The target was an HTH arsR-type domain-containing protein from Halobacteria.

Target sequence: MDAVGDDELLALLEDEYARAIIAELTTGPMSVSELCTACEMSDPTAYRRLDRLVAADLVAERQAVDPDGHHYKRYVATVEDVTVTFVDGTYDIAVTRSSQDPADRFTDLFEGLS

Starting nanobody, numbered sequentially along the chain: QVQLVESGGGLVQPRGSLRLSCAASGFTSSINFMSWYRQAPGKEREMVSTIRIKDGITNYSDSVKGRFTISRDNAKNTVYLHMNSLKPEDTAVYYCNAWYPTGDPWGQGTQVTVSS

Computed backbone of the complex, before any changes:
Amino acid sequence: MDAVGDDELLALLEDEYARAIIAELTTGPMSVSELCTACEMSDPTAYRRLDRLVAADLVAERQAVDPDGHHYKRYVATVEDVTVTFVDGTYDIAVTRSSQDPADRFTDLFEGLS
Amino acid sequence: QVQLVESGGGLVQPRGSLRLSCAASGFTSSINFMSWYRQAPGKEREMVSTIRIKDGITNYSDSVKGRFTISRDNAKNTVYLHMNSLKPEDTAVYYCNAWYPTGDPWGQGTQVTVSS
Repeated sequence: MDAVGDDELLALLEDEYARAIIAELTTGPMSVSELCTACEMSDPTAYRRLDRLVAADLVAERQAVDPDGHHYKRYVATVEDVTVTFVDGTYDIAVTRSSQDPADRFTDLFEGLS
Repeated sequence: QVQLVESGGGLVQPRGSLRLSCAASGFTSSINFMSWYRQAPGKEREMVSTIRIKDGITNYSDSVKGRFTISRDNAKNTVYLHMNSLKPEDTAVYYCNAWYPTGDPWGQGTQVTVSS
């Protein structure tokens, strides 16, 4: 689902902080504290970008409880590729994302059971 | 759905080496990342290393870069943490974690103690 338009996607990708966050999150899930350390940015800076990145579905947020009962939140990049295609005096942006839907995985589970 | 079992912890001398293993079972084909975390007494759990399952891209915390290596054996659904040049401050319970769309299970933890 596309929650934002092409101009918003380009604005996010132009933002150096947003790009740094995406790049780190392609290597594994991270908390805000871990992102701030890795990217050398402040908490408010990270939260502002994370809010926009999640709204644009370029990053996913998950809140969970660890075995000790502590609540924690981590982020992961869902975007794999952004492709800009120039045709007929204009352009189009396509975003390729990794699947977050276990139903898609479960549909293919039939193959895993055979 | 995914279960994780760590092994390989123990008591080791400073500057020694140790290899931890994390065996994954269940619907392992959906796993995106596998990670090692550690928690020392009185400290918060911290990330040590992560591997992206689809292509093997790795990430390390600064405290272990150059000393620790994460790797995987695709055939065994197992991830390893090769720990070299161990220091007393590496003493902690080491936890394996997997990340997939519907879950991020943890292993039970394995104790690593580096004698001071």

All structures and binding effects described here were computed, and none was measured in an experiment.

The first mutant carried T50->I in CDR2 of the starting nanobody, which served as the initial reference. The threonine had lightly touched target residues T27, G28 and P29. The predicted outcome was a large loss of affinity. No reliable bound arrangement emerged, and the substitution was dropped. Isoleucine replaces a hydroxyl with a larger, nonpolar group, so the position may have been short of room, dependent on polarity, or both.

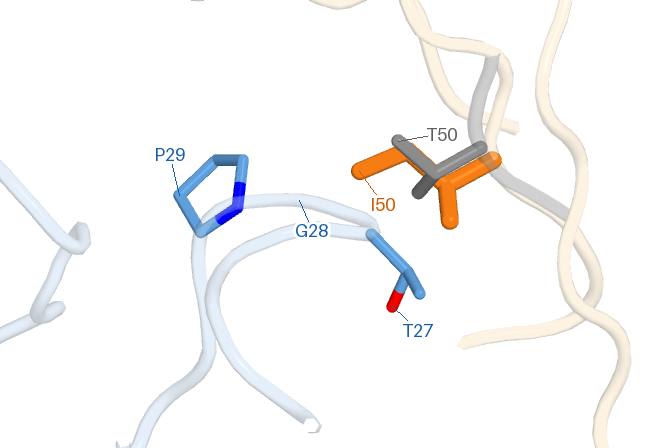
T50->I is shown with the old side chain in gray, the new one in orange, and target residues T27, G28 and P29 in blue. Only one of the repeated predictions is pictured each time, with dashes for its possible hydrogen bonds; some don't hold up in repeat predictions, and the text doesn't count them.

T102->L altered a CDR3 residue that had only grazed the target's R62. Modeling placed the mutant level with the reference, which was retained. Leucine made the same marginal contact, suggesting that this side chain contributed little to recognition.

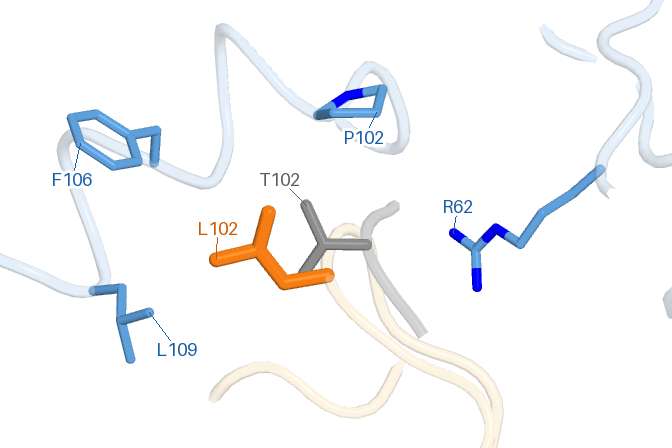
T102->L is shown with target residues R62, P102, F106 and L109.

W99->N, G103->Y and D104->G were made together in CDR3. W99 had rested against target P29, R62, R74 and V76, and the G103 backbone had hydrogen-bonded to target R62. D104 had packed against and hydrogen-bonded to target Y72, while forming a salt bridge with R74. In the prediction, this mutant seemed to bind far less strongly than the reference. It could not be placed with confidence and was discarded. Losing both a broad aromatic surface and a charge pair was a plausible cause, although the three effects could not be separated.

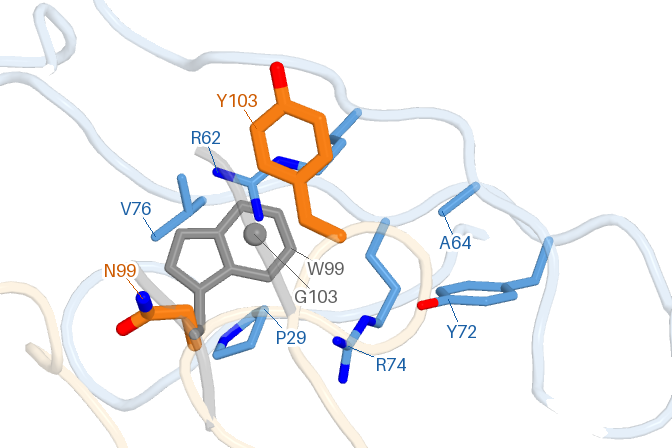
G103->Y and W99->N are superimposed on the reference pose, with target residues P29, R62, Y72, R74 and V76.

N59->Q lengthened a CDR2 side chain that had lain against the target's T27 and hydrogen-bonded to it. The substitution was predicted to hurt binding severely. It gave no dependable complex and was not kept. Since both residues end in an amide, the contact probably depended on reach: an extra methylene can carry the same chemical group past its partner.

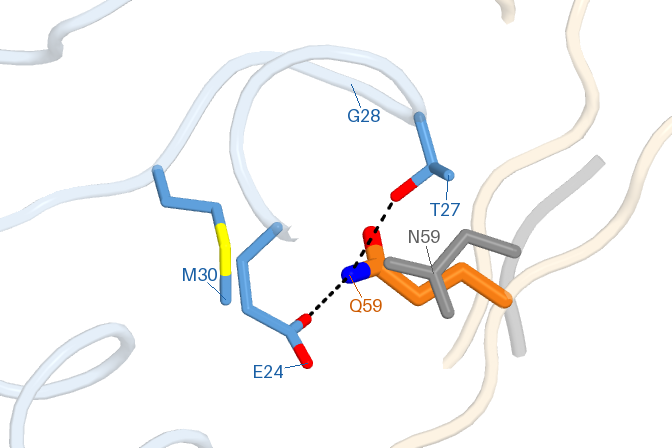
N59->Q is shown with target residues E24, T27, G28 and M30.

F33->S removed a CDR1 ring that had covered target T27, G28, P29 and V76. The computed result was a steep fall in affinity. No convincing binding mode remained, and phenylalanine stayed. Glycine and proline offer a surface of exposed backbone and hydrocarbon that suits a flat ring, and serine was presumably too small and polar to cover it.

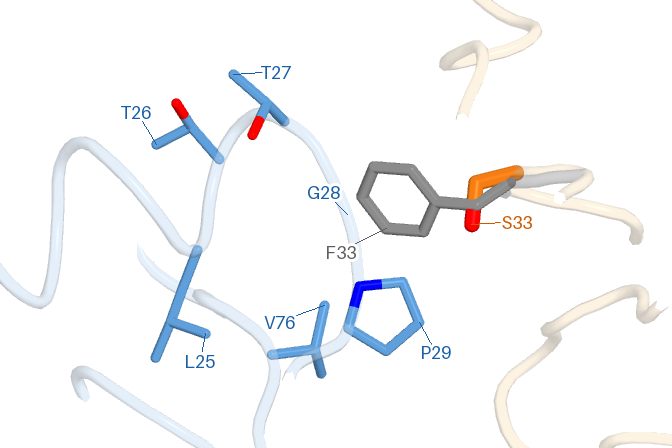
F33->S is overlaid on the reference pose beside target residues T27, G28, P29 and V76.

W99->I replaced the CDR3 tryptophan that had contacted target P29, R62, R74 and V76. The calculation put this mutant far below the reference. Its placement on the target was uncertain, and it was set aside. Hydrophobicity alone was apparently insufficient here, since a compact, branched side chain cannot spread across proline and arginine side chains as an indole can.

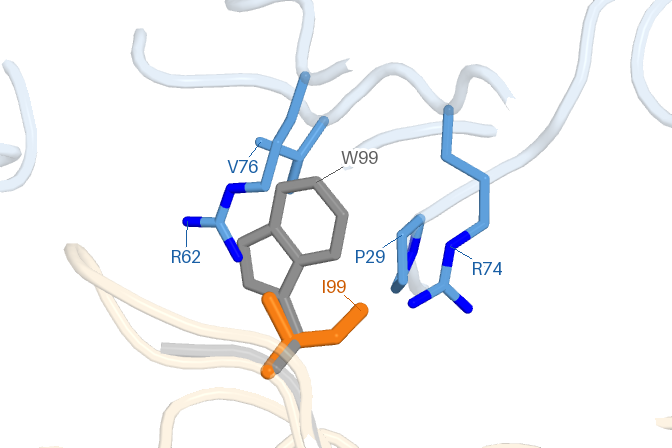
W99->I is laid onto the reference pose among target residues P29, R62, R74 and V76.

Y100->S changed the neighboring CDR3 residue, which had hydrogen-bonded to target R62 through its backbone. The modeled mutant appeared to bind more strongly than the reference and took its place. Serine kept the same backbone bond, so the contacts did not explain the gain. A small polar residue may simply have been easier to accommodate in the loop.

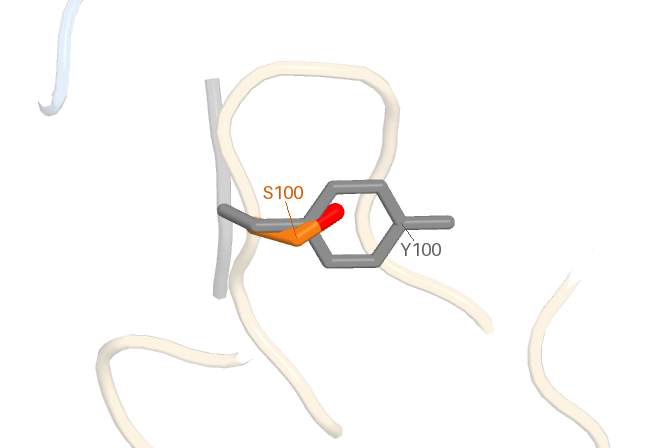
Y100->S is shown with no target residue near enough to be drawn.

S30->G and N32->L in CDR1 were combined with the reversion S100->Y. S30 had brushed target R105, N32 had packed against target Q100, and S100 had made the backbone bond to target R62. Together they hurt predicted binding, and the reference stood. G30 had no persistent contact and L32 only skimmed target Q100 and R105. Y100 kept the backbone bond, and binder R45 gained packing against target D66. The returning tyrosine could account for the decline, though the CDR1 substitutions may have contributed.

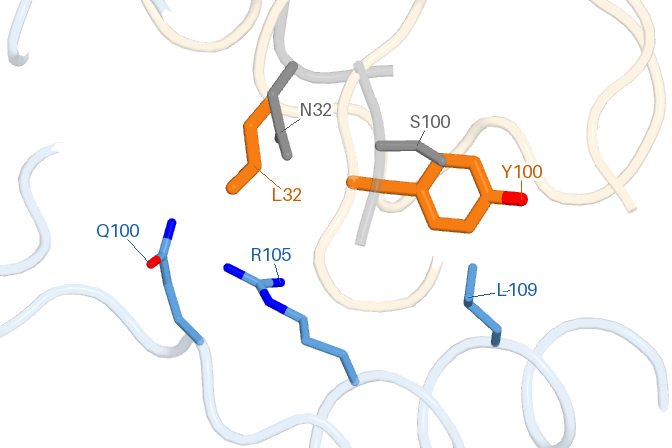
N32->L and S100->Y are shown with target residues Q100, R105 and L109.

Another mutant joined S29->E in CDR1, R52->L in CDR2 and N97->F in CDR3. S29 had made no lasting contact, whereas R52 had hydrogen-bonded to the backbone of target T26, and N97 to target R74. The prediction was a large loss of affinity. No well-defined complex formed, and none of the three was kept. Two hydrogen-bonding side chains had become nonpolar, a likely cost, but no single substitution could be blamed.

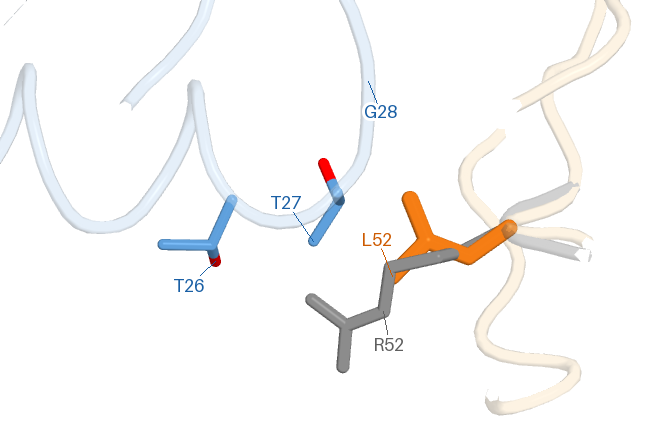
R52->L is superimposed on the reference pose near target residues T26, T27 and G28.

S30->A, F33->I and T102->I came next. S30 and T102 had made glancing contacts with target R105 and R62, respectively, while F33 had lain across target T27, G28, P29 and V76. Modeling ranked the combination far below the reference. It lacked a trustworthy pose and was rejected. Given the earlier F33->S result, removal of the ring was the leading suspect, although it was not isolated here.

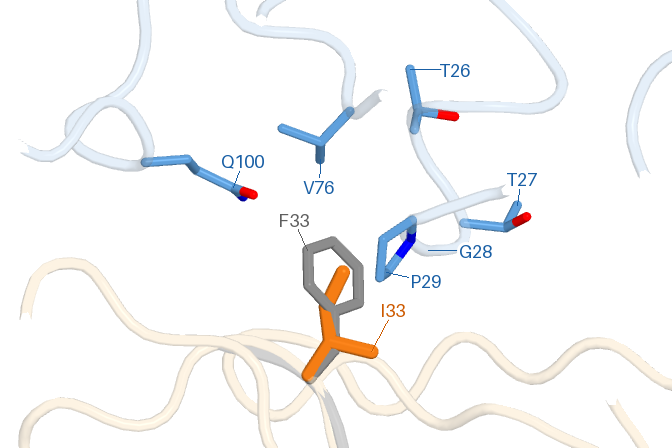
F33->I is overlaid on the reference pose with target residues T27, G28, P29 and V76.

S29->A removed a hydroxyl from a CDR1 residue with no stable partner on the target. The mutant seemed, by computation, to bind about as strongly as the reference, and it was not carried forward. Alanine found no steady contact either, consistent with a position outside the interface.

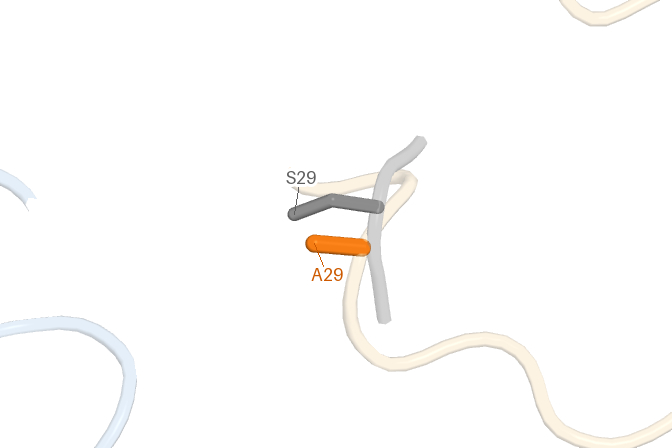
S29->A is shown without target residues, none being close enough to draw.

N32->K, P101->R and T102->D introduced three charges across CDR1 and CDR3. N32 had rested on target Q100, P101 had packed against target R105 and made a backbone hydrogen bond to R62, and T102 had grazed that same R62. The set was predicted to help binding, and this mutant became the reference. K32 lightly touched target S98 and Q100, binder R101 packed against target D101, and binder D102 had no regular partner. An arginine beside an aspartate suggested better charge complementarity with this acidic target, but no salt bridge was seen between them, and the gain could be assigned only to the group.

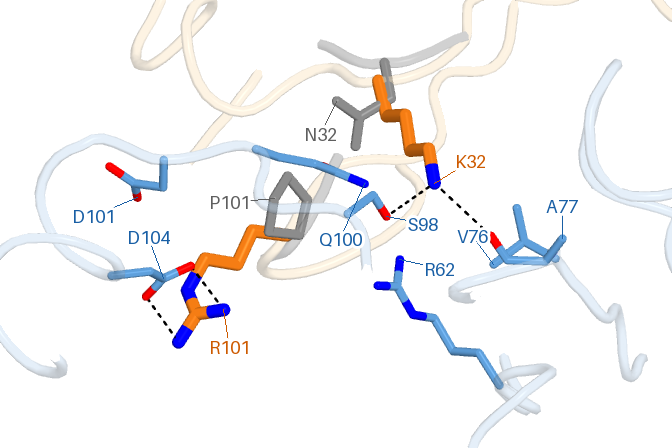
P101->R and N32->K are shown with target residues R62, S98, Q100, D101 and D104.

W99->Y put a smaller aromatic in place of the indole that had spanned target P29, R62, R74 and V76. The expected outcome was a loss of affinity, so tryptophan was retained. Tyrosine preserved three of those contacts but no longer packed against R74, and binder D104 lost its hydrogen bond to target Y72. The penalty was milder than with isoleucine, implying that an aromatic face supplied part of what was needed and the breadth of the indole supplied more.

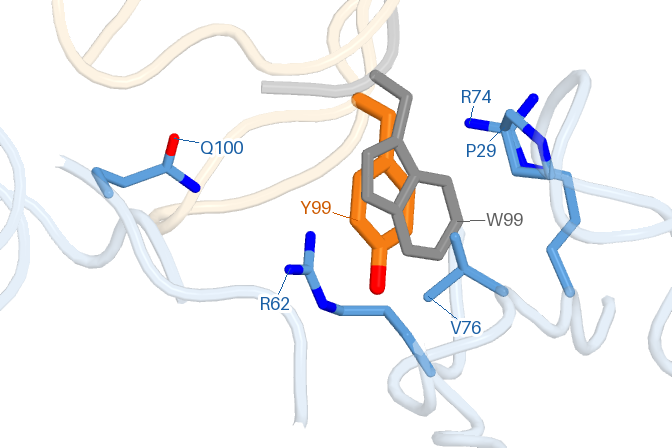
W99->Y is shown among target residues P29, R62, R74 and V76.

T28->I in CDR1 accompanied two reversions, S100->Y and R101->P. T28 had lacked a steady contact, S100 had bonded through its backbone to target R62, and R101 had leaned on target D101. The calculation placed this mutant below the reference, which remained unchanged. I28 found no partner, and Y100 and P101 both made backbone bonds to target R62. The packing on target D101 disappeared, as did that of binder W99 on target R74. Undoing parts of two earlier gains probably explained the decline, in unknown proportions.

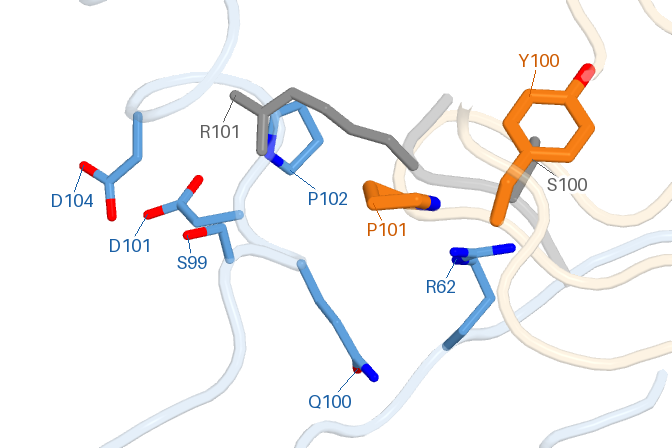
R101->P and S100->Y are shown with target residues R62, Q100, D101 and P102.

S29->A was then made in the reference carrying K32, R101 and D102, where the serine still had no sustained contact with the target. Predicted binding appeared about as strong as before, and serine was kept. Alanine again engaged nothing, reinforcing the inference that this hydroxyl was dispensable.

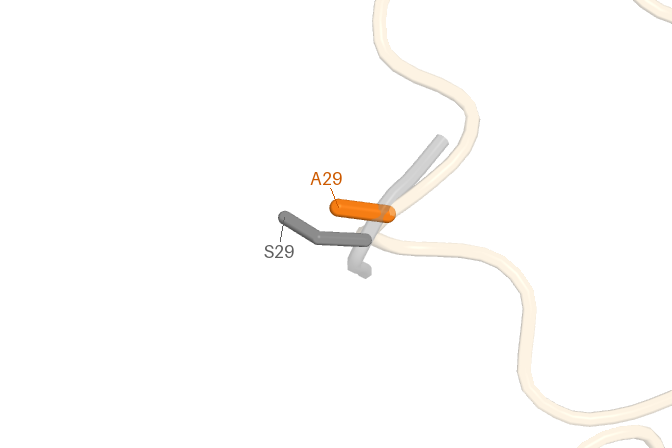
S29->A is shown with no target residue within drawing distance.

T50->K placed a long, charged side chain where the CDR2 threonine had just reached target T27, G28 and P29. In the model it hurt binding, and it was not adopted. Lysine packed against and hydrogen-bonded to target T27, but the nanobody shifted. Binder Y37 gained packing and a hydrogen bond with target E34, and binder W106 bonded to the backbone of target V65. Meanwhile, binder N59 lost its bond to T27, and target Y72 lost both its bond to binder D104 and its packing with W106. The new contacts apparently did not repay the displaced ones. As with isoleucine, a larger residue seemed to fit poorly here.

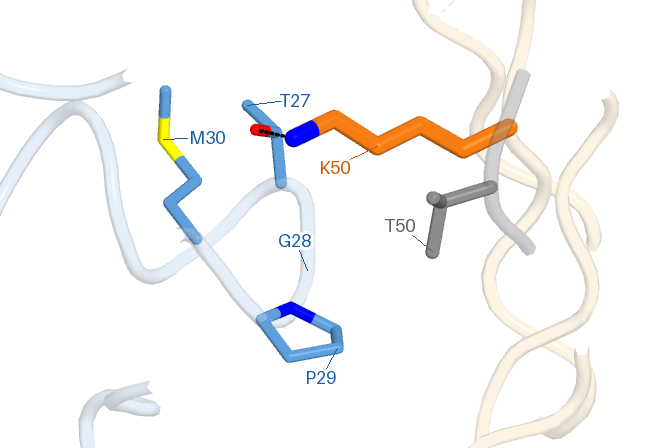
T50->K is shown beside target residues T27, G28, P29 and M30.

F33->Y added a hydroxyl to the CDR1 ring lying over target T27, G28, P29 and V76. The predicted outcome was essentially no change in affinity, and phenylalanine remained. Tyrosine covered the three loop residues but not V76, while binder W106 gained packing against target D66. Set beside the serine and isoleucine mutants, this suggested that the aromatic ring was the important feature.

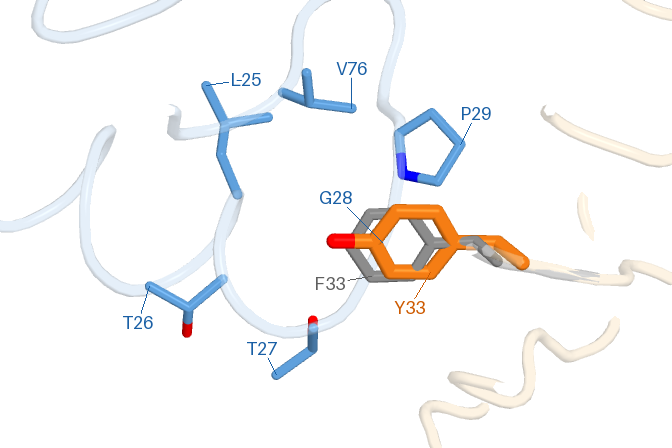
F33->Y is shown with target residues T27, G28, P29 and V76.

G103->Y gave a side chain to a CDR3 residue whose backbone had hydrogen-bonded to target R62. Modeling placed the mutant above the reference, which it replaced. The backbone bond persisted, binder D104 gained packing against target Y72, and binder W106 against target D66, although binder F33 lost its packing on target V76. The tyrosine may have acted indirectly, by restricting a flexible loop. Its effect alone also suggested that W99->N and D104->G, singly or together, had caused the loss in the earlier triple mutant, though the surrounding sequence had since changed.

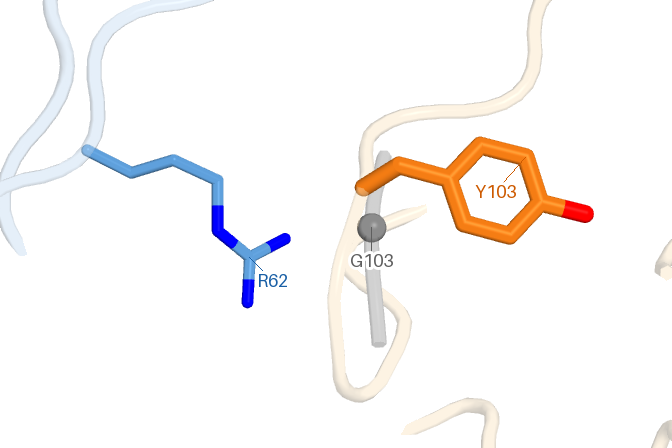
G103->Y is shown with target residue R62.

This mutant was the best design overall, with a confidently modeled interface and predicted binding far better than that of the starting nanobody. It carried N32->K, Y100->S, P101->R, T102->D and G103->Y.

Final sequence: QVQLVESGGGLVQPRGSLRLSCAASGFTSSIKFMSWYRQAPGKEREMVSTIRIKDGITNYSDSVKGRFTISRDNAKNTVYLHMNSLKPEDTAVYYCNAWSRDYDPWGQGTQVTVSS

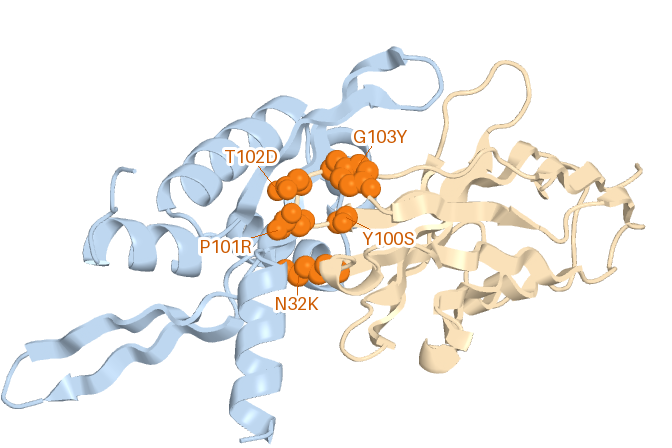
The whole final complex is shown with the target in pale blue, the binder in pale orange, and side chains that differ from the start as orange spheres.

Against this target, the predictions favored two aromatic anchors surrounded by closely fitted polar contacts. Binder position 33 called for phenylalanine or tyrosine over the target's T27 to P29 loop, and position 99 did best with tryptophan across target P29, R62, R74 and V76. Beside target T27, the short polar side chains of binder T50 and N59 were preferred to the larger ones tried.

In the final model, target R74 was held by binder Y37, N97 and D104. Target R62 formed a salt bridge with that same aspartate and hydrogen bonds with the binder backbone at positions 100, 101 and 103. In this stretch of CDR3, serine was favored at 100 and tyrosine at 103, while R101 and D102 were supported only as a set with K32. Binder R52 bonded to the backbone of target T26. Binder R45 paired with target D66 and D68, binder K54 with target E80, and binder W106 lay against target D66, P67 and Y72, although these three binder residues were never varied.

The predictions tolerated alanine at binder position 29 and leucine at 102. They argued against removing the ring at 33, shrinking W99, enlarging T50 or N59, and restoring tyrosine at 100. Less directly, they also cautioned against stripping the polar groups from binder R52, N97 and D104.